# Designing a nanobody against UPF0235 protein EV659_103116

The site on UPF0235 protein EV659_103116 from Rhodothalassium salexigens posed a mixed chemical problem. Aliphatic helix surfaces lay beside glycine-containing loops with exposed backbone, with charged side chains nearby. A binder had to cover the nonpolar parts while accommodating the polar groups among them.

Target sequence: MTDAGADGRAGWAVLDGAATRAEGGLRLRVKLTPKAGRTGIQGVETTAQGPALKVQVTAVPEKGRANAALTAFLAKRLGLAKRDVTLEAGATSRHKTVFIVGAPDALAPLLESTLRP

Starting nanobody: QVQLQESGGGLVQAGDSLRLSCAASGRTSGIYLMGWFRQAPGKEREFVAGITVIGGVAHYADFVKGRFTISRDNVKNTVYLQMNSLKPEDTAVYYCAAFARLSTRSRYDFLSYWGQGTQVTVSS

This is the structural model for those sequences.
């Protein structure tokens, strides 16, 4: 069964465009702030590379610790396996692409309902 | 491969509660998410609530606003939707859905399963 919402057409404003459909899952653009006072989601921000979910983590930015904290936080928040939430791009940049494995039509409402402040 | 059996719909008055159930049977390994969608006449199907298998994390559409609670029986692949404070706007066919990954080969092997739907009608 296909319809505009299930296909992602109408629902592709997921997180104001910070999440995009990909083969095998969703790509989520993130702007990460390490060394914050608390871990959390600050909202969606327009960046030069497009809309991005602002996330802060308490972990330091060294040796991949902030990256690991980010993906672990998102996996736990969404209720997904850790291996299904991975950093696809931006290992040394605060502008990151996180890949989330799963059926896009199942994932889109999860992201929208859970990853807004 | 997976069959979904819904129950619990009906005709109620505004302010009433209903509890929907959905039992999954068959090849249920690989299910990572179960949930509820609804479709009112003339409208597109919309997400209501979902619950993940790992961690039991519940997700809700904005219009739910604490009125509905989704839960899962850990032993039986069964999810429930407790619907409180029902409004006429909640009138719809409610569909159970299960989302599965049936292959360890690739992240591309996704299946979705849908129930036949159960009617919920809320009169004012």

All structures and effects on binding were computed from predictions of the interface, not measured. Residues are numbered sequentially along each chain, without an antibody scheme. Each round changed the baseline, meaning the best nanobody up to that point.

## Round 1: Ala100Leu

Ala100Leu left predicted binding about the same and was not kept. Neither side chain at this CDR3 position made a lasting contact, so the added bulk apparently had no target surface to cover.

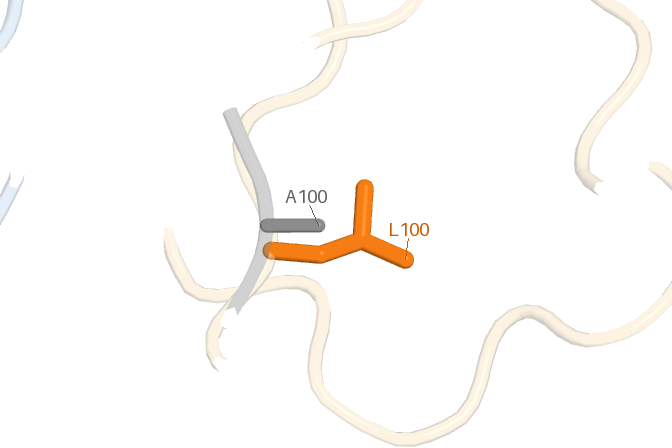
Ala100Leu, with the old side chain gray and the new one orange; target residues, blue in these close-ups, are too distant to appear. Only one of the repeated predictions is pictured each time, with dashes for its possible hydrogen bonds; a bond that most other predictions lack is treated as absent in the text.

## Round 2: Ile54Leu

Ile54Leu ranked level with the baseline and was set aside. In CDR2, leucine retained isoleucine's contact with target Ala81 and also reached target Leu80, without evident benefit.

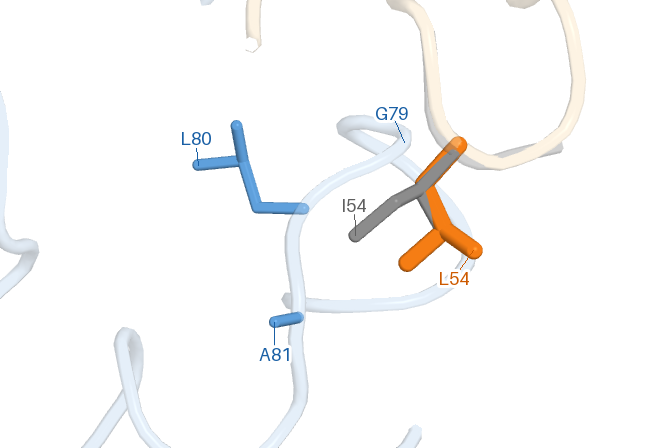
Ile54Leu beside target Gly79, Leu80 and Ala81.

## Round 3: Phe110Tyr

Phe110Tyr made no appreciable difference to the ranking, so the baseline stood. The CDR3 ring stayed against target Gly24, Gly102 and Ala103, trading Val101 for Pro104. Binder His59 also lost its hydrogen bond to the backbone of target Leu78.

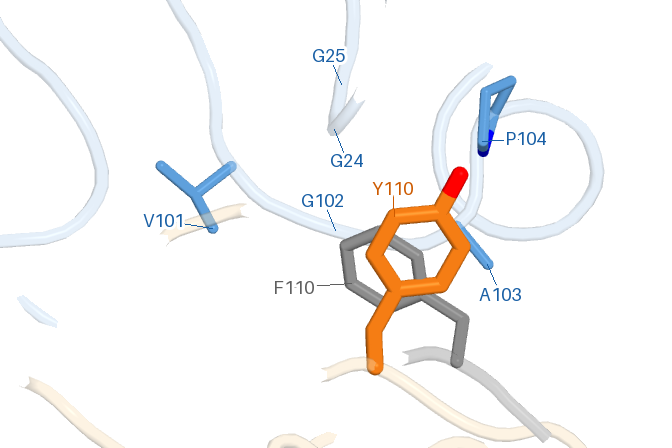
Phe110Tyr among target Gly24, Gly25 and Val101 through Pro104.

## Round 4: His59Leu

His59Leu was predicted to impair binding severely and was rejected. The CDR2 histidine had touched target Leu78, Leu110 and Thr114 and hydrogen-bonded to the Leu78 backbone. Leucine met only target Pro109 and Leu110. Since that bond had vanished harmlessly in round 3, the ring's shape or overall polarity may have mattered more.

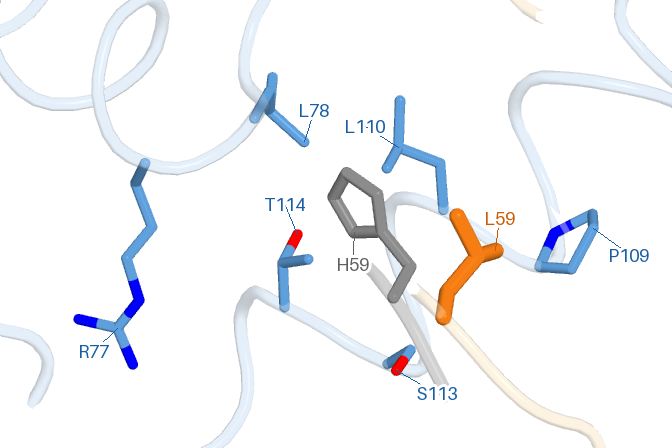
His59Leu with target Leu78, Pro109, Leu110, Ser113 and Thr114.

## Round 5: Ser106Gly

Ser106Gly ranked lower, leaving the baseline in place. Neither residue at this CDR3 position engaged the target steadily, but its neighbours' contacts changed. Binder Arg107 left target Phe99 and Val101, while binder Tyr108 exchanged target Glu23 for Val101. Glycine's backbone freedom may have let the loop rearrange.

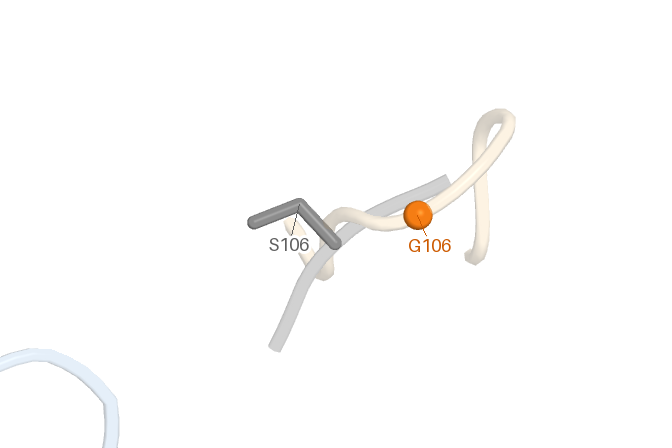
Ser106Gly, with the old binder laid onto the new pose and no target residue near enough to draw.

## Round 6: Arg101Lys/Ser106Gly

With Arg101Lys/Ser106Gly, predicted binding was stronger, and both changes entered the baseline. In CDR3, Lys101 preserved arginine's salt bridge to target Asp84, but no longer touched target Val101 or lay close to the positive target Arg83. Binder Gly106 again had no stable contact, and its neighbours rearranged as before.

Because Ser106Gly alone had ranked lower, lysine made the difference, at least alongside glycine. Its more compact charged group may have eased repulsion while retaining attraction.

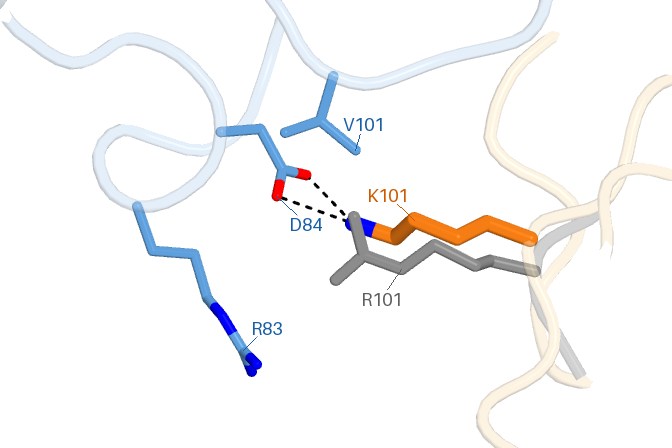
Arg101Lys near target Arg83, Asp84 and Val101.

## Round 7: Val57Glu/Ser112Asn

Val57Glu/Ser112Asn ranked far lower and was discarded. In CDR2, glutamate lay against target Leu78 and Gly79 as valine had. In CDR3, asparagine grazed target Ala103, where serine had had no regular partner. The nanobody shifted, and its Ile54 lost target Ala81. Burying a charge against nonpolar surface was a plausible cost, but neither change was tested alone.

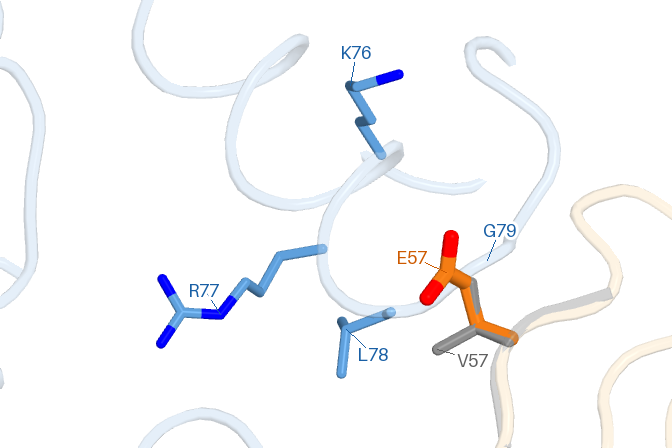
Val57Glu beside target Lys76, Arg77, Leu78 and Gly79.

## Round 8: Phe99Tyr

Phe99Tyr was predicted to improve binding and was carried forward. Both CDR3 rings rested on target Ala106, and the new hydroxyl had no evident partner. The main differences appeared in CDR2: binder Gly55 gained a backbone-to-backbone hydrogen bond with target Gly79, and binder Thr52 reached target Leu110, which binder Leu33 released. Binder His59 gave up target Leu78, including the hydrogen bond, and gained Pro109. The benefit may therefore have come indirectly, through how the loops were seated.

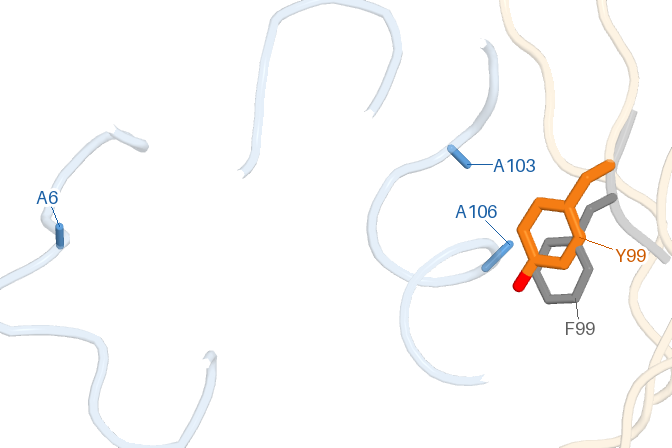
Phe99Tyr with target Ala6, Ala103 and Ala106.

## Round 9: Leu33Ile/Tyr99Phe

Leu33Ile/Tyr99Phe roughly tied with the baseline and was not adopted. In CDR1, isoleucine added target Leu110 to leucine's contact with Ala106, which the restored phenylalanine also still touched. Binder His59 gained hydrogen bonds to target Leu78 and Thr114 but left Pro109, and binder Thr52 left target Leu110. The extra hydrogen bonds brought no net advantage.

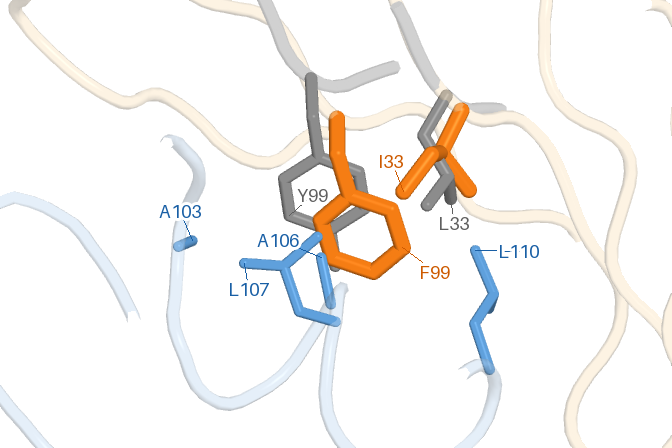
Leu33Ile/Tyr99Phe near target Ala103, Ala106, Leu107 and Leu110.

## Round 10: Ile54Leu

On the newer baseline, Ile54Leu had essentially no predicted effect and was dropped. Leucine again added target Leu80 to the Ala81 contact, suggesting that either isomer suited this spot.

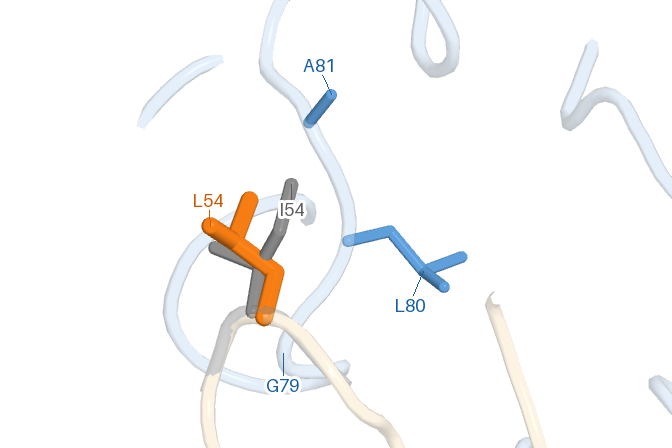
Ile54Leu next to target Gly79, Leu80 and Ala81.

## Round 11: Phe110Tyr

Phe110Tyr ranked about even and did not replace the baseline. Both rings covered target Gly24, Val101 and Gly102. Glycines let a flat ring approach the backbone closely, and the hydroxyl seemed to add nothing.

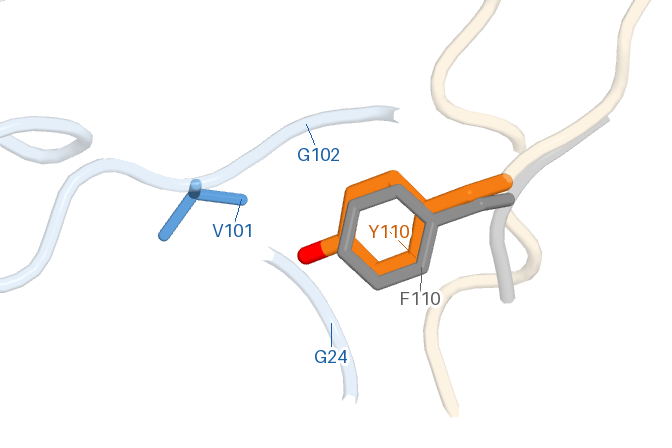
Phe110Tyr against target Gly24, Val101 and Gly102.

## Round 12: His59Val

His59Val made predicted binding much weaker and was rejected. Histidine had spanned target Pro109, Leu110 and Ser113, whereas valine missed Leu110. The binder's framework residue Phe47 also lost target Pro109. A short, branched side chain appeared to fit this helix poorly.

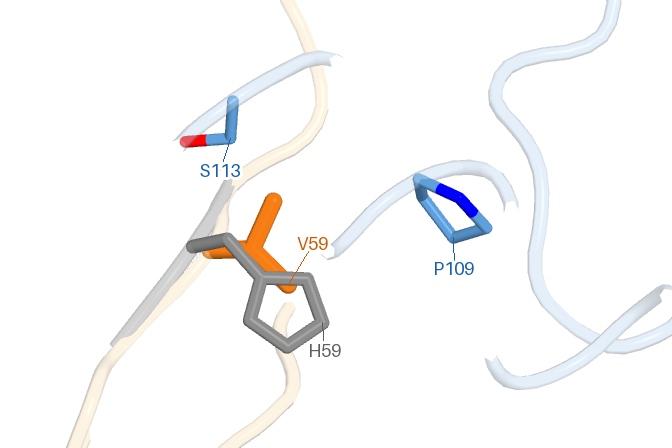
His59Val with target Pro109 and Ser113, the old binder laid onto the new pose.

## Round 13: His59Leu

His59Leu ranked far below this baseline too and was discarded. Leucine held target Pro109 and Leu110 but lost Ser113, and binder Phe47 again parted from target Pro109. The two aliphatic replacements lost different contacts, which suggested that both lacked something supplied by histidine's flat, polar ring.

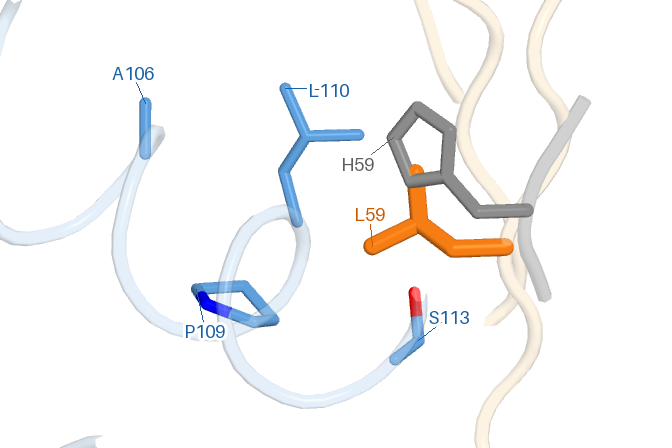
His59Leu beside target Ala106, Pro109, Leu110 and Ser113.

## Round 14: Leu33Ala

After Leu33Ala, predicted binding was little changed, and the baseline stayed. Alanine lost leucine's contact with target Ala106. Meanwhile, binder Tyr99 reached target Asp105, and binder Ile54 moved from target Ala81 to Leu80. Leucine's contact seemed dispensable or readily compensated.

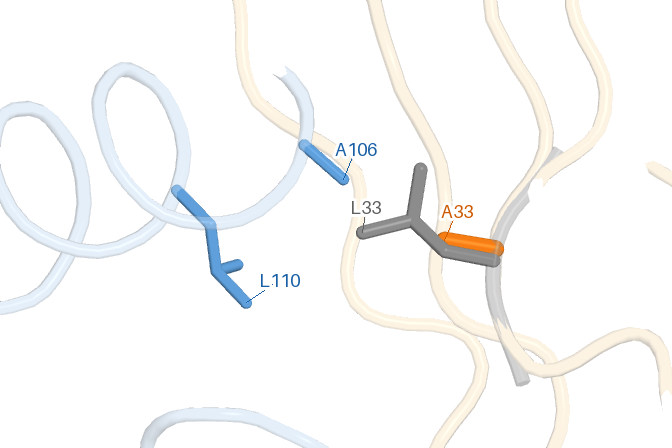
Leu33Ala near target Ala106 and Leu110.

## Round 15: Tyr32Met/Leu33Phe

Tyr32Met/Leu33Phe was predicted to impair binding greatly and was not retained. In CDR1, Tyr32 had contacted target Gly102 and hydrogen-bonded to the backbone of target Ala103, while methionine only brushed target Val101 and Gly102. Phenylalanine lost leucine's hold on target Ala106, and the nanobody changed position. The missing bond, the bulkier ring or both could have been responsible.

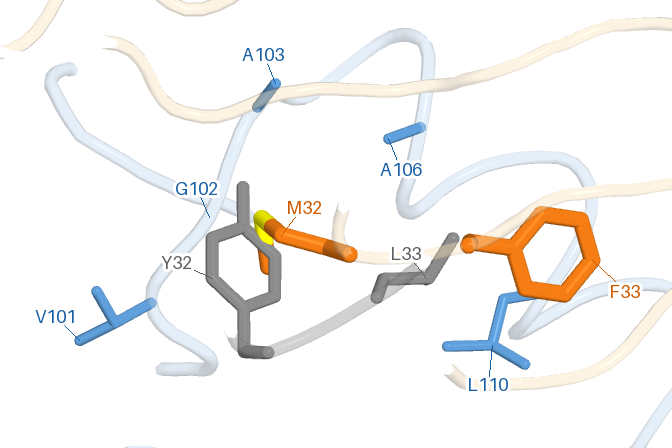
Tyr32Met/Leu33Phe with target Val101, Gly102, Ala103, Ala106 and Leu110.

## Round 16: Tyr99His

Tyr99His ranked alongside the baseline, so tyrosine remained. Histidine maintained the contact with target Ala106, suggesting that a smaller polar ring could serve here too.

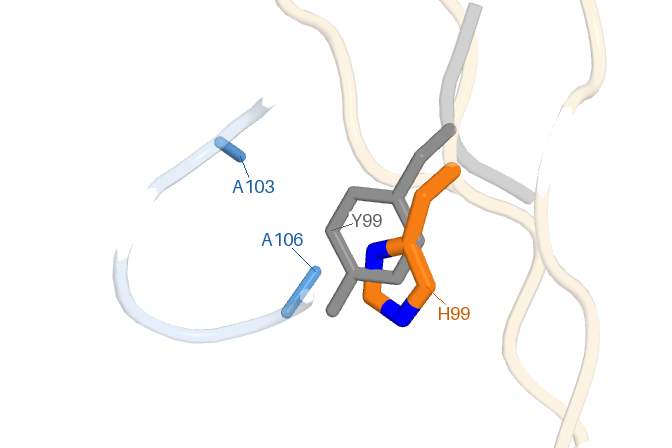
Tyr99His beside target Ala103 and Ala106.

## Round 17: Thr52Tyr/His59Val

Thr52Tyr/His59Val ranked much lower and was rejected. Binder Thr52 had hydrogen-bonded to the backbone of target Gly79 and shared target Leu110 with binder His59. The variant could not be placed reliably, so its contacts were unknown. His59Val had already been very costly alone, leaving tyrosine's effect unresolved.

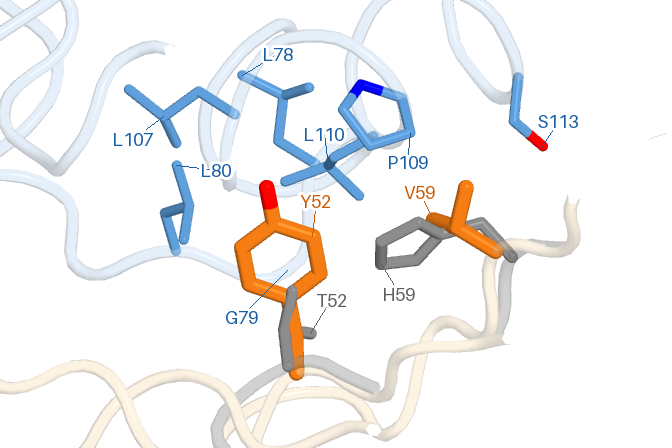
Thr52Tyr/His59Val laid onto the earlier design's pose, near target Leu78, Gly79, Pro109, Leu110 and Ser113.

## Round 18: Leu33Ile

Leu33Ile strengthened predicted binding and joined the baseline. Isoleucine touched target Ala106 just as leucine had, so the contacts did not explain the gain. In round 9, removing the binder's Tyr99 hydroxyl had probably offset this benefit.

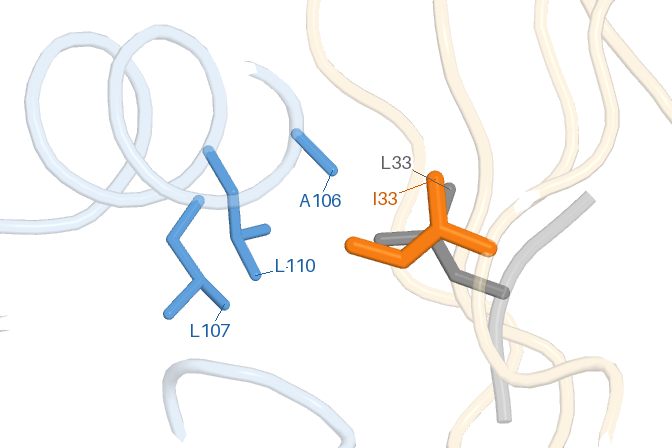
Leu33Ile with target Ala106, Leu107 and Leu110.

## Leu33Ile/Phe99Tyr/Arg101Lys/Ser106Gly

The best design carried these four changes, ranked far higher than the starting nanobody and had a confidently predicted interface.

Final sequence: QVQLQESGGGLVQAGDSLRLSCAASGRTSGIYIMGWFRQAPGKEREFVAGITVIGGVAHYADFVKGRFTISRDNVKNTVYLQMNSLKPEDTAVYYCAAYAKLSTRGRYDFLSYWGQGTQVTVSS

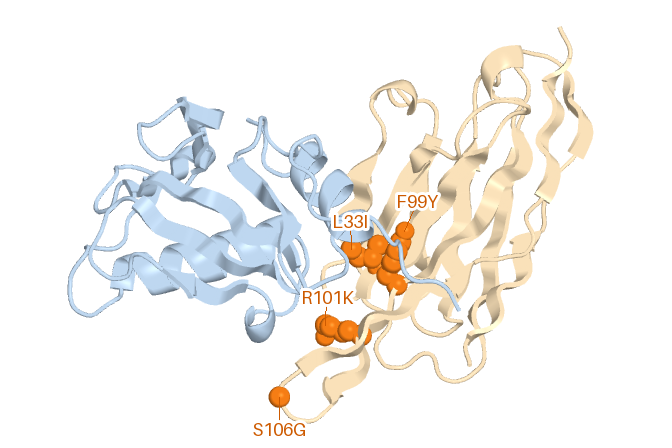
The whole final complex, with the target pale blue, the binder pale orange and side chains that differ from the start as orange spheres.

## What this target wanted from a binder

In CDR2, the predictions most clearly favored histidine at position 59, against target Pro109 and Leu110. Binder Thr52 and Gly55 supplied hydrogen bonds to the backbone of target Gly79, flanked by nonpolar Val57 and either isoleucine or leucine at binder position 54. In CDR1, the favored arrangement had Tyr32 bonded to the backbone of target Ala103 and Ile33 over target Ala106.

In CDR3, the predictions preferred a polar ring, tyrosine or histidine, at position 99, and accepted phenylalanine or tyrosine at 110 over the target's glycines. They favored lysine at 101 facing target Asp84, although it was tested only with binder Gly106.

They argued against leucine or valine at binder position 59, and against Ser106Gly without the lysine. Val57Glu/Ser112Asn and Tyr32Met/Leu33Phe were strongly disfavored as pairs, and both shifted the nanobody on the site.